Antibody Fv variants against an Asanoa immunity protein

The starting design is an antibody Fv modelled against the strands and neighbouring loops of its target, Immunity protein 8 of a polymorphic toxin system from Asanoa. Every structure and outcome described here is computed, and none is measured.

Target sequence: MMTLIAADGARTEDPDPATIATALRALTIENWFVILEENDDTFMQVAVKPDWFALERRAGGDETHVGAEVATIDEIIEAFQAYARQDPDWISRFTWARVRL

Starting design: VH: QVQLVQSGAEVKKPGASVKVSCKASGYTFTSYLIHWVRQAPGQGLEWVGWISPNTGITFYAQKFRGRVTMTRDTSISTAYMELSRLRSDDTAVYYCARDGENRYISAGDYWGRGTLVTVSS VL: QAVLTQPPSVSGAPGQRVTISCTGSSSNKAGPLVFHWYQQLPGTAPKLLIYGKDNRPSGVPDRFSGSKSGTSASLAITGLQAEDEADYYCQSQQGLSPNVVFGGGTQLTVL

Structure prediction before any mutation:
């Protein structure tokens, strides 16, 4: 089971592709993140910046937590929808680096 | 060398507005956020908000929403903060600070010297 | 909104080690809390002292260090010197949140 979570407090269990796209297109500086999670330590998330998106993924702990700079929301939507269907082909579309804390 | 040069001290009456300027030099002005932070006499630092000079997008601390407006003029590399409906507890030094180069964290790496705004009757 | 708690004051003798705590609360969902430290000498603007995970800007002596555990951060100063007498502020944000919070500040006295 996966849960879609937005900064405005919206939560959806087992979201379909259209629900994922709608939540991501609603991102603003005020509604600044969306998370698609399997559990507290296994998720994909995105945060909005004034002119870019910070895409992050985590798979079980801090050593797996990486981020990528992404220019368009459409790339983010495609990645989230692929993650939801457990298709790993999205991983190679981005340049990942350890998230500096 | 990065510099942030702020406008001079201001004395205002309650109910008035003040506009403080922050002229940047030594770097690409549009590449970094500008934060505004204030400090009342004998008190701590209080974040007011930030502006993206590239996009004009702003984000204000909730306490100041409705009274603060942040703008910029990219042709002269200058950021502005205007605070309206002033009251005596707005008396503070107002700092501008450049956001640091790390795109994952927000830290003020260079600061202006501050602008004293005094609100008194 | 996150609240950052610092002790109002700390003191130490020259040559000693002091620590300054900074405690916040957050949701880990949007990213971990990120902490920064500023030194403010009397009559001057704040100066970035430590950012993120224990990073020191050029010109900051290595006797200043930071650490972090969950929702808490600590600034450590070893080999305490008279010129370290200043106010120290932590700053945090929740991951990449647009919202910035400062702690109340800590006055360090060197005895």
């Amino acid at each position: 089971m996966m849960t879609l979570i937005a900064a405005d407090g919206a939560r959806t269990e087992d979201p379909d592709p259209a629900t994922i796209a709608t939540a991501l297109r609603a991102l603003t500086i005020e509604n600044w993140f969306v998370i698609l999670e399997e559990n507290d330590d296994t998720f994909m998330q995105v945060a909005v910046k004034p002119d870019w998106f910070a895409l992050e993924r985590r798979a079980g702990g801090d050593e797996t937590h990486v981020g990528a700079e992404v220019a368009t929301i459409d790339e983010i939507i495609e990645a989230f929808q692929a993650y939801a269907r457990q298709d790993p082909d999205w991983i190679s579309r981005f340049t990942w680096a350890r998230v500096r804390l | 060398q990065v510099q942030l040069v702020q406008s001079g001290a201001e004395v205002k009456k309650p109910g008035a507005s003040v506009k403080v300027s922050c002229k940047a030099s030594g770097y690409t002005f549009t590449s970094y956020l500008i934060h505004w932070v204030r400090q009342a006499p004998g008190q701590g630092l209080e974040w007011v908000g930030w502006i993206s000079p590239n996009t004009g997008i702003t984000f204000y601390a909730q306490k100041f929403r409705g009274r603060v407006t942040m703008t910029r003029d990219t042709s002269i590399s200058t950021a502005y903060m205007e605070l309206s409906r002033l009251r005596s507890d707005d008396t503070a030094v107002y700092y501008c600070a450049r956001d640091g180069e790390n795109r994952y964290i927000s830290a003020g790496d260079y600061w202006g010297r501050g602008t004293l705004v005094t609100v008194s009757s | 909104q996150a609240v950052l708690t610092q002790p109002p004051s700390v003191s130490g003798a020259p040559g000693q080690r002091v620590t300054i705590s900074c405690t916040g609360s957050s949701s880990n969902k949007a990213g971990p809390l990120v902490f920064h430290w500023y030194q403010q000498l009397p009559g001057t603007a704040p100066k970035l002292l430590i950012y993120g995970k224990d990073n020191r800007p050029s010109g900051v002596p290595d006797r200043f260090s930071g650490s972090k555990s969950g929702t808490s951060a600590s600034l450590a100063i070893t080999g305490l010197q008279a010129e370290d007498e200043a106010d120290y502020y932590c700053q945090s944000q929740q991951g990449l949140s647009p919202n910035v919070v400062f702690g109340g500040g800590t006055q360090l006295t060197v005895l």

Binder residues are marked HC (heavy chain) or LC (light chain), and unmarked residues belong to the target. Numbering runs sequentially along each chain and follows no antibody scheme.

The binder's CDR-H2 loop gathers around Ile29, Glu30, Pro50 and Asp51, while CDR-H3 reaches Trp52, Ala68 and Glu69. On the light chain, CDR-L1 meets Trp32, Phe33, Glu37, Asp40 and Leu101, and CDR-L3 lies against Trp32, Ala47 and Lys49. Each design below makes one swap in the working design, meaning the best so far, and is compared with it.

1. What does HC Ser52→Arg do in CDR-H2, where the small serine rests against Pro50? Prediction: The design underperforms by a wide margin in silico, and the serine stays. No reliable placement on the target emerges, so the new contacts are unknown. A long, charged side chain may simply lack room beside the proline.

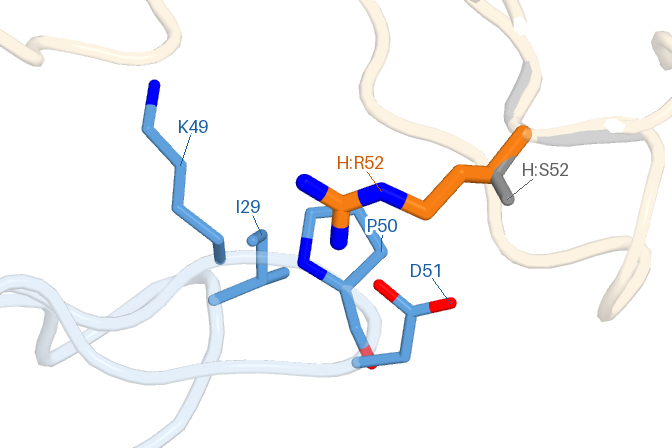
HC Ser52→Arg, overlaid on the earlier pose near Ile29, Lys49, Pro50 and Asp51, with the old side chain gray, the new one orange and target residues blue. In every panel, a dashed line is a polar contact in that particular model; the discussion ignores those that don't recur across predictions.

2. LC Gly95 in CDR-L3 has no consistent target contact, so what follows from LC Gly95→Tyr? Prediction: The swap is expected to help, and it enters the working design. Tyrosine hydrogen-bonds to Glu56 and lies against that residue, Val99 and Leu101. Elsewhere, LC Lys29 reaches Ile35 and LC Ala30 gains a backbone hydrogen bond to Gln45, while HC Thr55 leaves Pro50. A ring with a polar tip probably suits this partly greasy, partly acidic patch.

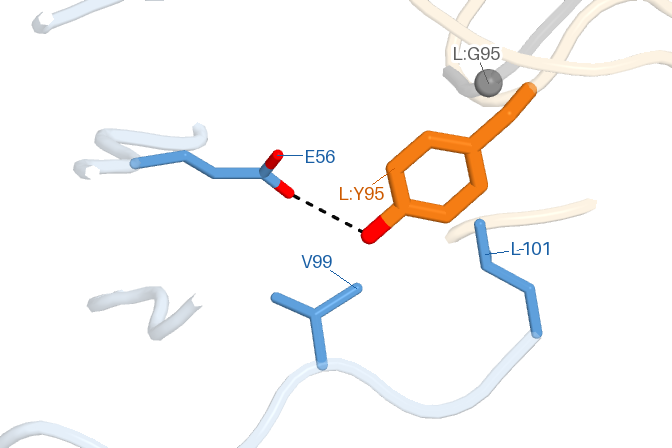
LC Gly95→Tyr beside Glu56, Val99 and Leu101.

3. How does HC Tyr104→Arg fare in CDR-H3, where the tyrosine now leans on Trp52? Prediction: It is predicted to stabilize the complex and is carried forward. Arginine keeps the Trp52 contact and adds a salt bridge to Glu56. The likely benefit is its reach, which engages the acid without giving up the aromatic neighbour.

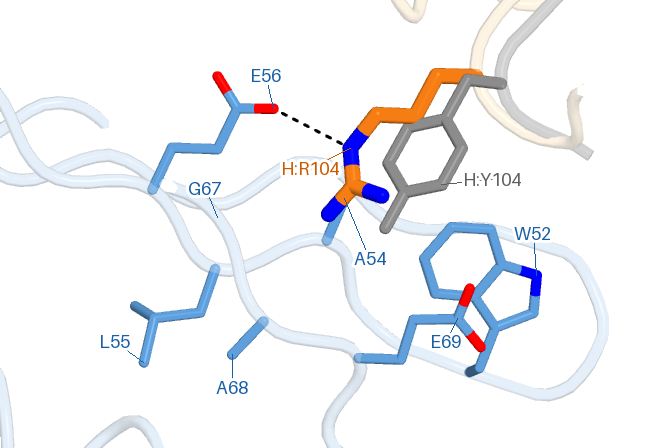
HC Tyr104→Arg among Trp52, Ala54, Glu56, Ala68 and Glu69.

4. HC Arg103 in CDR-H3 touches Trp52 and forms a salt bridge with Glu69. What if HC Arg103→Glu reverses its charge? Prediction: The reversal is expected to hurt and is not kept. Glutamate hydrogen-bonds to Trp52, but the salt bridge is gone. Placing one acid near another probably adds to the cost.

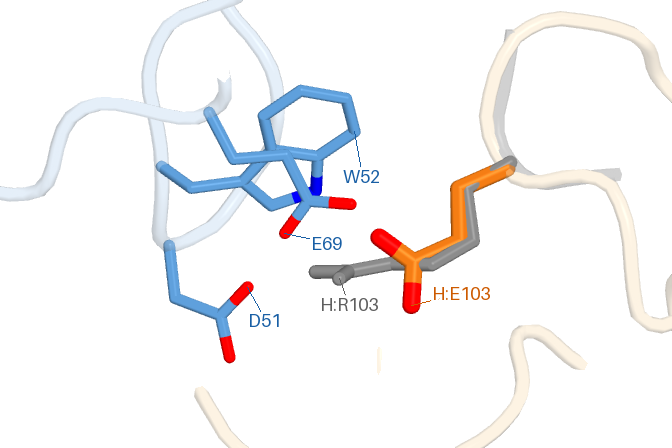
HC Arg103→Glu with Asp51, Trp52 and Glu69.

5. What comes of HC Arg104→Trp, given the arginine's contact with Trp52 and bridge to Glu56? Prediction: The two designs perform about equally in silico, so arginine remains. Tryptophan spreads over Trp52, Ala54, Glu56, Gly67, Ala68, Glu69 and Val99 and hydrogen-bonds to Glu69, while LC Asn55 gains a hydrogen bond to the Leu101 backbone. Broad coverage seems to make up for the lost charge pair.

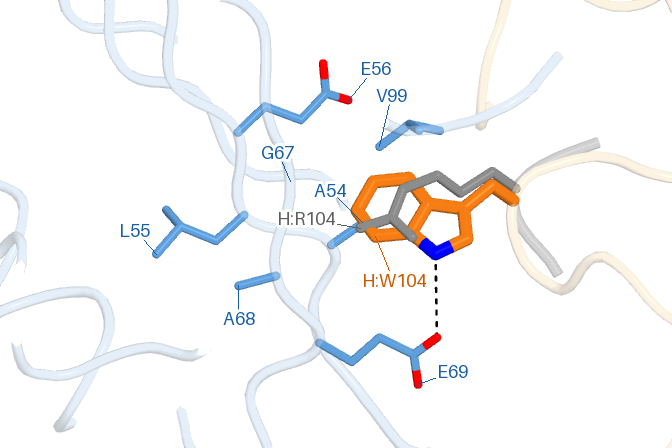
HC Arg104→Trp near Ala54, Glu56, Gly67, Ala68, Glu69 and Val99.

6. LC Tyr95 hydrogen-bonds to Glu56 and nestles against it, Val99 and Leu101. What is the effect of LC Tyr95→Asn? Prediction: The swap is predicted to destabilize the complex, and tyrosine stays. Asparagine preserves the hydrogen bond and the Leu101 contact but loses the close fit against Glu56 and Val99. LC Asn55 and LC Leu96 pick up Arg100 and Glu56 respectively, and LC Pro98 loses Ile29. The ring's surface apparently supplies something the hydrogen bond alone cannot.

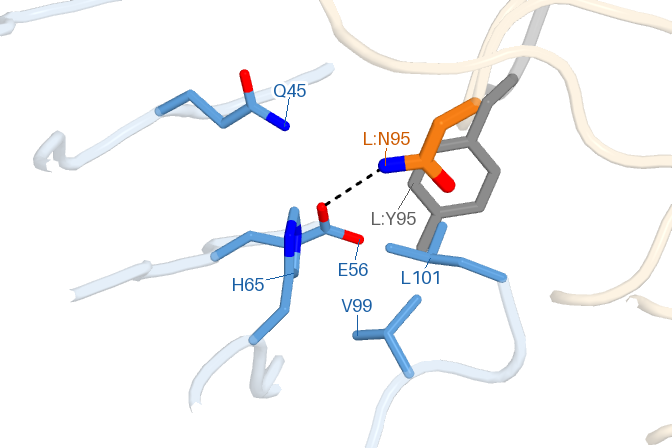
LC Tyr95→Asn with Gln45, Glu56, His65, Val99 and Leu101.

7. What happens with LC Gly31→Leu, at a CDR-L1 position that makes no lasting contact with the target? Prediction: This design outperforms the working design in silico and replaces it. Leucine settles among Trp32, Phe33, Ile35 and Gln45, probably covering a largely hydrophobic patch that glycine leaves open. Its neighbours adjust: LC Lys29 trades salt bridges with Glu37 and Asp40 for one with Asp41 while resting on Asp40, and LC Ala30 exchanges Trp32 for Phe43.

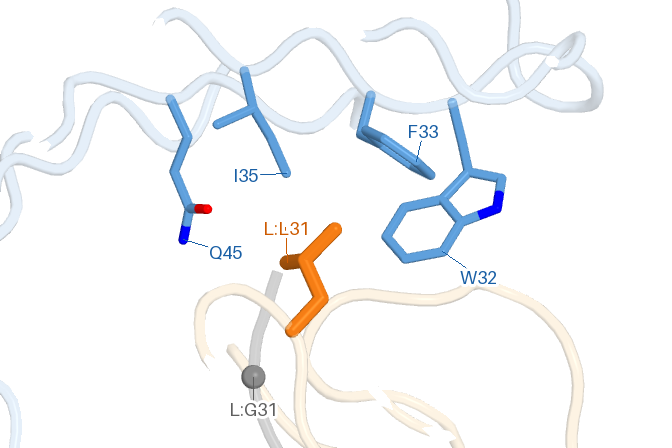
LC Gly31→Leu among Trp32, Phe33, Ile35 and Gln45.

8. LC Leu96 in CDR-L3 touches Ala47 and makes a backbone hydrogen bond to Lys49. How does LC Leu96→Ile compare? Prediction: It is expected to hurt badly, so leucine is retained. Isoleucine keeps both interactions and also presses on Trp32, Lys49 and Ala54, so the contacts do not explain the drop. One possibility is that branching next to the backbone strains the loop.

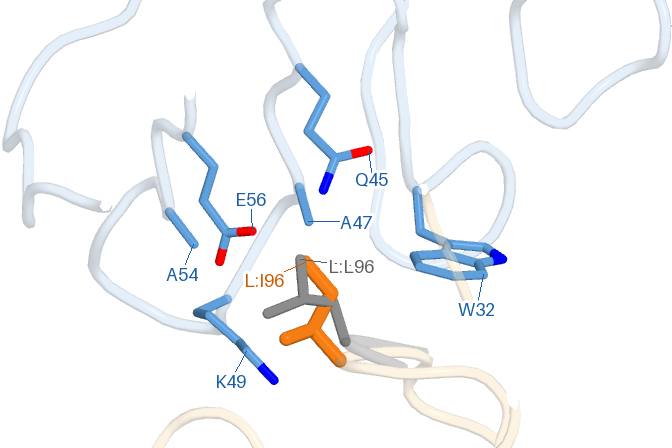
LC Leu96→Ile near Trp32, Ala47, Lys49 and Ala54.

9. What does LC Lys53→Val change in CDR-L2, where the lysine only grazes Leu101? Prediction: Computed stability is about the same, and the working design is unchanged. Valine finds no regular partner on the target, which suggests that this edge position contributes little.

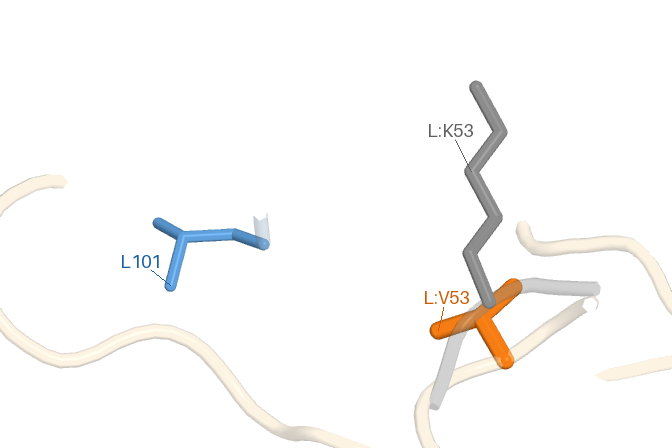
LC Lys53→Val beside Leu101.

10. With LC Tyr95 lying against Glu56 and Leu101 and hydrogen-bonding to the acid, where does LC Tyr95→Arg lead? Prediction: The design underperforms in silico and is set aside. The new arginine touches Leu101 and forms a salt bridge with Glu56, but HC Arg104 loses its own bridge there. The arginines may compete for the acid, and the ring is lost too. Gains by HC Arg103 at Asp51 and Trp52, and by LC Leu96 at Lys49, seem not to compensate.

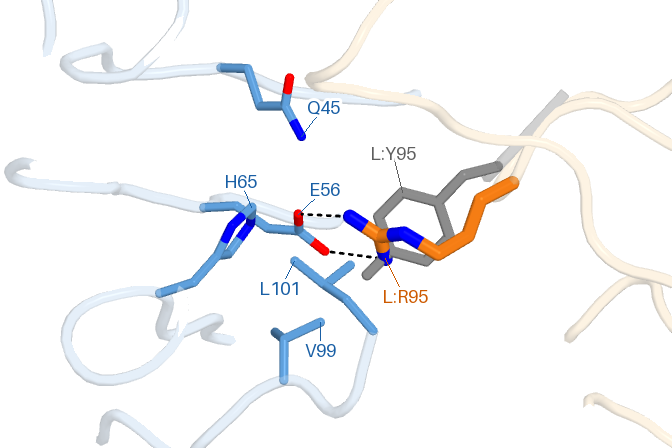
LC Tyr95→Arg with Gln45, Glu56, His65, Val99 and Leu101.

11. HC Ile57 in CDR-H2 sits against Pro50. What does HC Ile57→Glu bring? Prediction: It is expected neither to help nor to hurt, and isoleucine stays. Glutamate also touches Pro50, perhaps because the carbon stem of its side chain is enough for this contact.

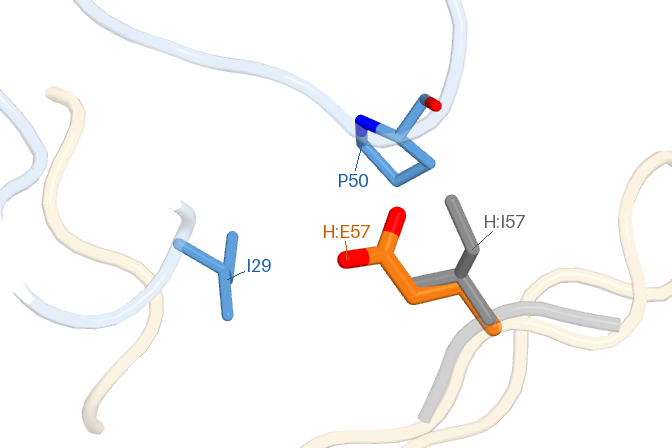
HC Ile57→Glu near Ile29 and Pro50.

12. How does the complex respond to LC Ser97→Ile, where the CDR-L3 serine adjoins Trp32? Prediction: The swap is predicted to destabilize it severely and is dropped. Isoleucine still meets Trp32, but LC Leu31 and LC Gln94 lose that residue, and LC Leu96 loses its backbone hydrogen bond to Lys49. New contacts appear from HC Arg103 to Asp51, HC Arg104 to the Ala68 backbone and LC Tyr95 to Val99. The extra bulk probably unsettles the light-chain loops around Trp32.

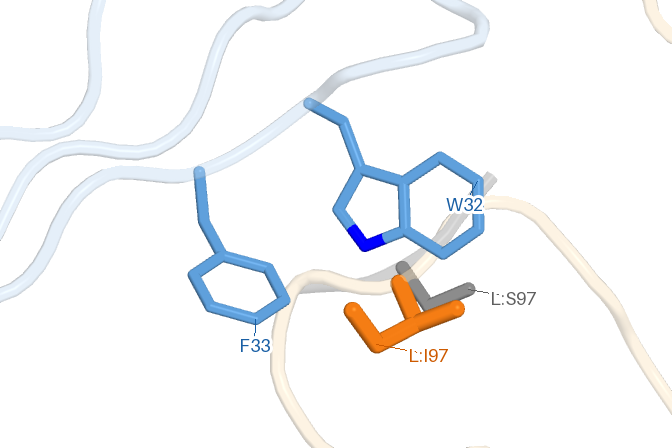
LC Ser97→Ile beside Trp32 and Phe33.

13. HC Arg103 now makes a backbone hydrogen bond to Lys49 alongside its Trp52 contact and Glu69 salt bridge. What about HC Arg103→Ile? Prediction: Isoleucine underperforms in silico, leaving arginine in place. Only the Trp52 contact survives at this position, while HC Arg104 comes away from Trp52 and LC Lys29 loses its bridge to Asp41. Hydrophobic contact seems a poor substitute for the polar links.

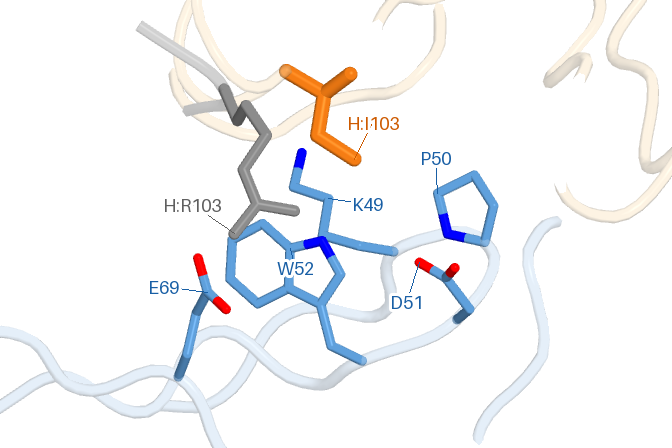
HC Arg103→Ile with Lys49, Pro50, Asp51, Trp52 and Glu69.

14. What results when HC Ile57→Leu reshapes the side chain lying on Pro50? Prediction: The design is roughly level with the working design in silico and is not adopted. Leucine reaches Ile29 as well as Pro50, but the added contact appears to be worth little.

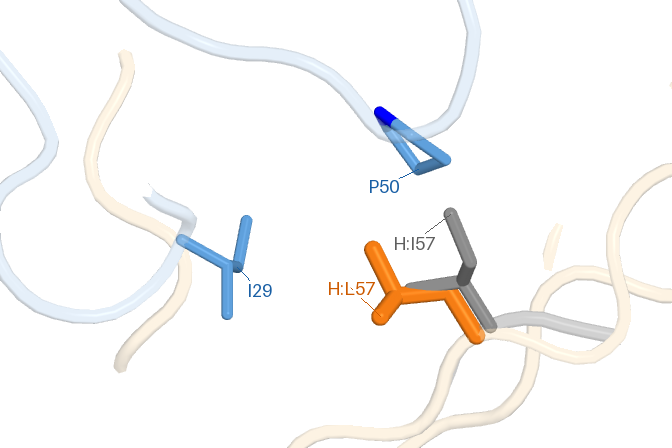
HC Ile57→Leu near Ile29 and Pro50.

15. How does HC Arg103→Trp do, putting an aromatic ring where arginine engages Lys49, Trp52 and Glu69? Prediction: The swap is expected to hurt, and arginine stays. Tryptophan lies against Trp52 without the Lys49 hydrogen bond or the Glu69 bridge, and HC Arg104 loses its Trp52 contact. Glutamate, isoleucine and tryptophan all forfeit that bridge, making its loss the likeliest common cause.

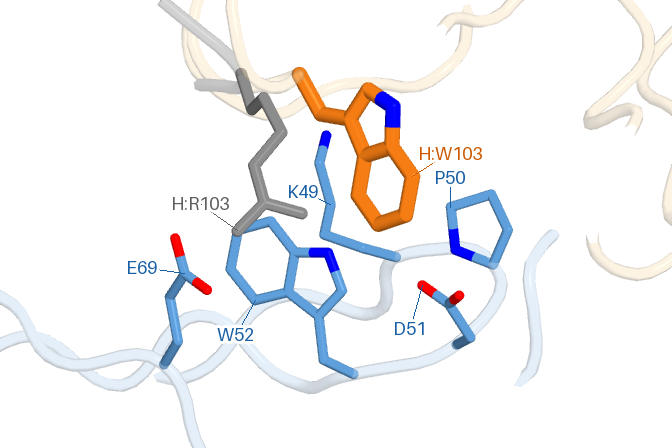
HC Arg103→Trp with Lys49, Pro50, Asp51, Trp52 and Glu69.

16. LC Lys53 has only a glancing contact with Leu101. What follows from LC Lys53→Phe? Prediction: No clear change in stability is expected, so lysine remains. The ring rests on Leu101 and HC Arg103 gains a salt bridge to Asp51. A contact at the target's very last residue may be too peripheral to matter much.

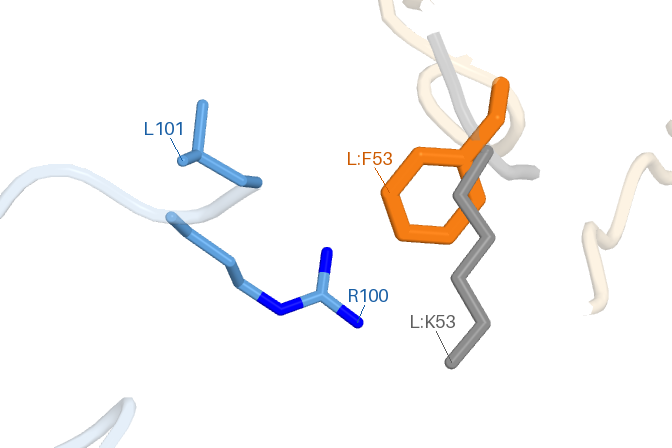
LC Lys53→Phe beside Arg100 and Leu101.

17. What does HC Phe59→Lys do in CDR-H2, where the ring covers Ile29 and Glu30? Prediction: It is about neutral in silico and is not carried forward. Lysine keeps both contacts and adds a salt bridge to Glu30. That gain may be offset by losing the ring, or by the cost of taking water away from the charges.

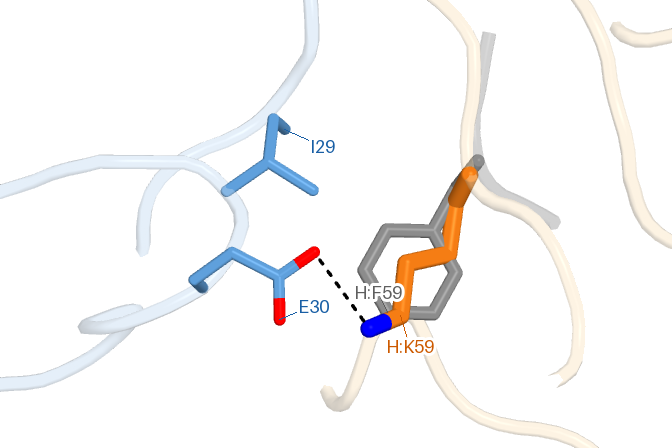
HC Phe59→Lys with Ile29 and Glu30.

18. And what of HC Phe59→Tyr, which adds a hydroxyl to the ring touching Ile29 and Glu30? Prediction: The modelled complex is about as stable as before, and phenylalanine stays. Tyrosine meets the same residues, and its hydroxyl apparently finds no partner on the target.

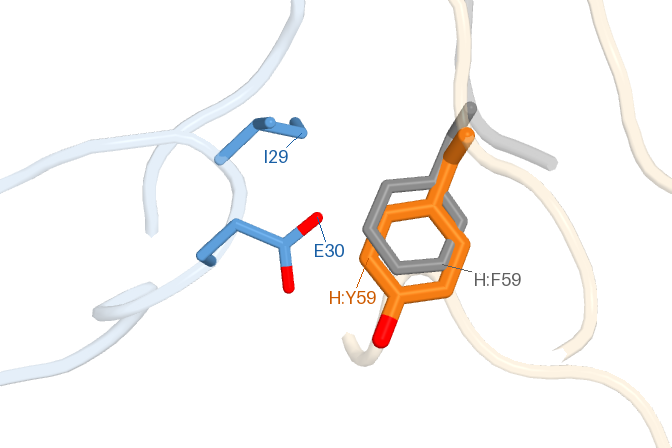
HC Phe59→Tyr with Ile29 and Glu30.

The best design overall is design 7, which carries LC Gly95→Tyr + HC Tyr104→Arg + LC Gly31→Leu. It far outperforms the starting design in silico, and its interface is predicted with confidence.

Final design: VH: QVQLVQSGAEVKKPGASVKVSCKASGYTFTSYLIHWVRQAPGQGLEWVGWISPNTGITFYAQKFRGRVTMTRDTSISTAYMELSRLRSDDTAVYYCARDGENRRISAGDYWGRGTLVTVSS VL: QAVLTQPPSVSGAPGQRVTISCTGSSSNKALPLVFHWYQQLPGTAPKLLIYGKDNRPSGVPDRFSGSKSGTSASLAITGLQAEDEADYYCQSQQYLSPNVVFGGGTQLTVL

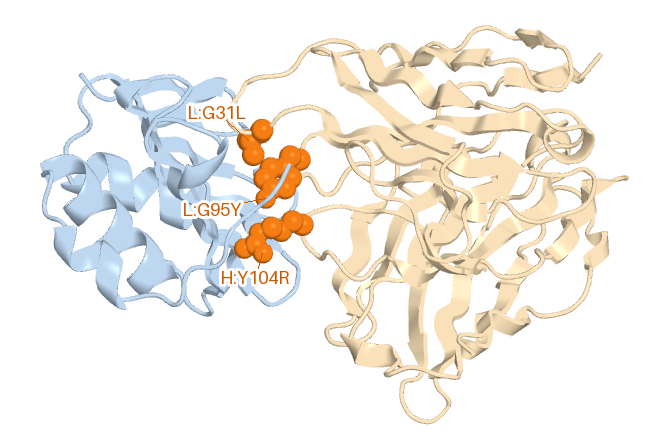
The whole final complex, with the target pale blue, the binder pale orange and the side chains that differ from the start as orange spheres.

Against this target, the predictions favor a binder that covers hydrophobic patches on the strands and engages the nearby acids. On the light chain, that means LC Leu31 against Trp32, Phe33 and Ile35, and LC Tyr95, whose ring and hydroxyl suit Glu56 and Leu101 better than asparagine or arginine does. On the heavy chain, it means a positive charge toward Glu69 from HC Arg103, and a side chain at HC position 104 that spans Trp52 and Glu56, where arginine and tryptophan do about equally well.

HC positions 57 and 59 and LC position 53 tolerate the swaps tried but gain nothing clear, even with added contacts. The largest predicted penalties come from enlarging HC Ser52 to arginine beside Pro50, enlarging LC Ser97 to isoleucine beside Trp32, and exchanging LC Leu96 for isoleucine. The predictions therefore favor keeping both serines small and preserving the shape of that leucine.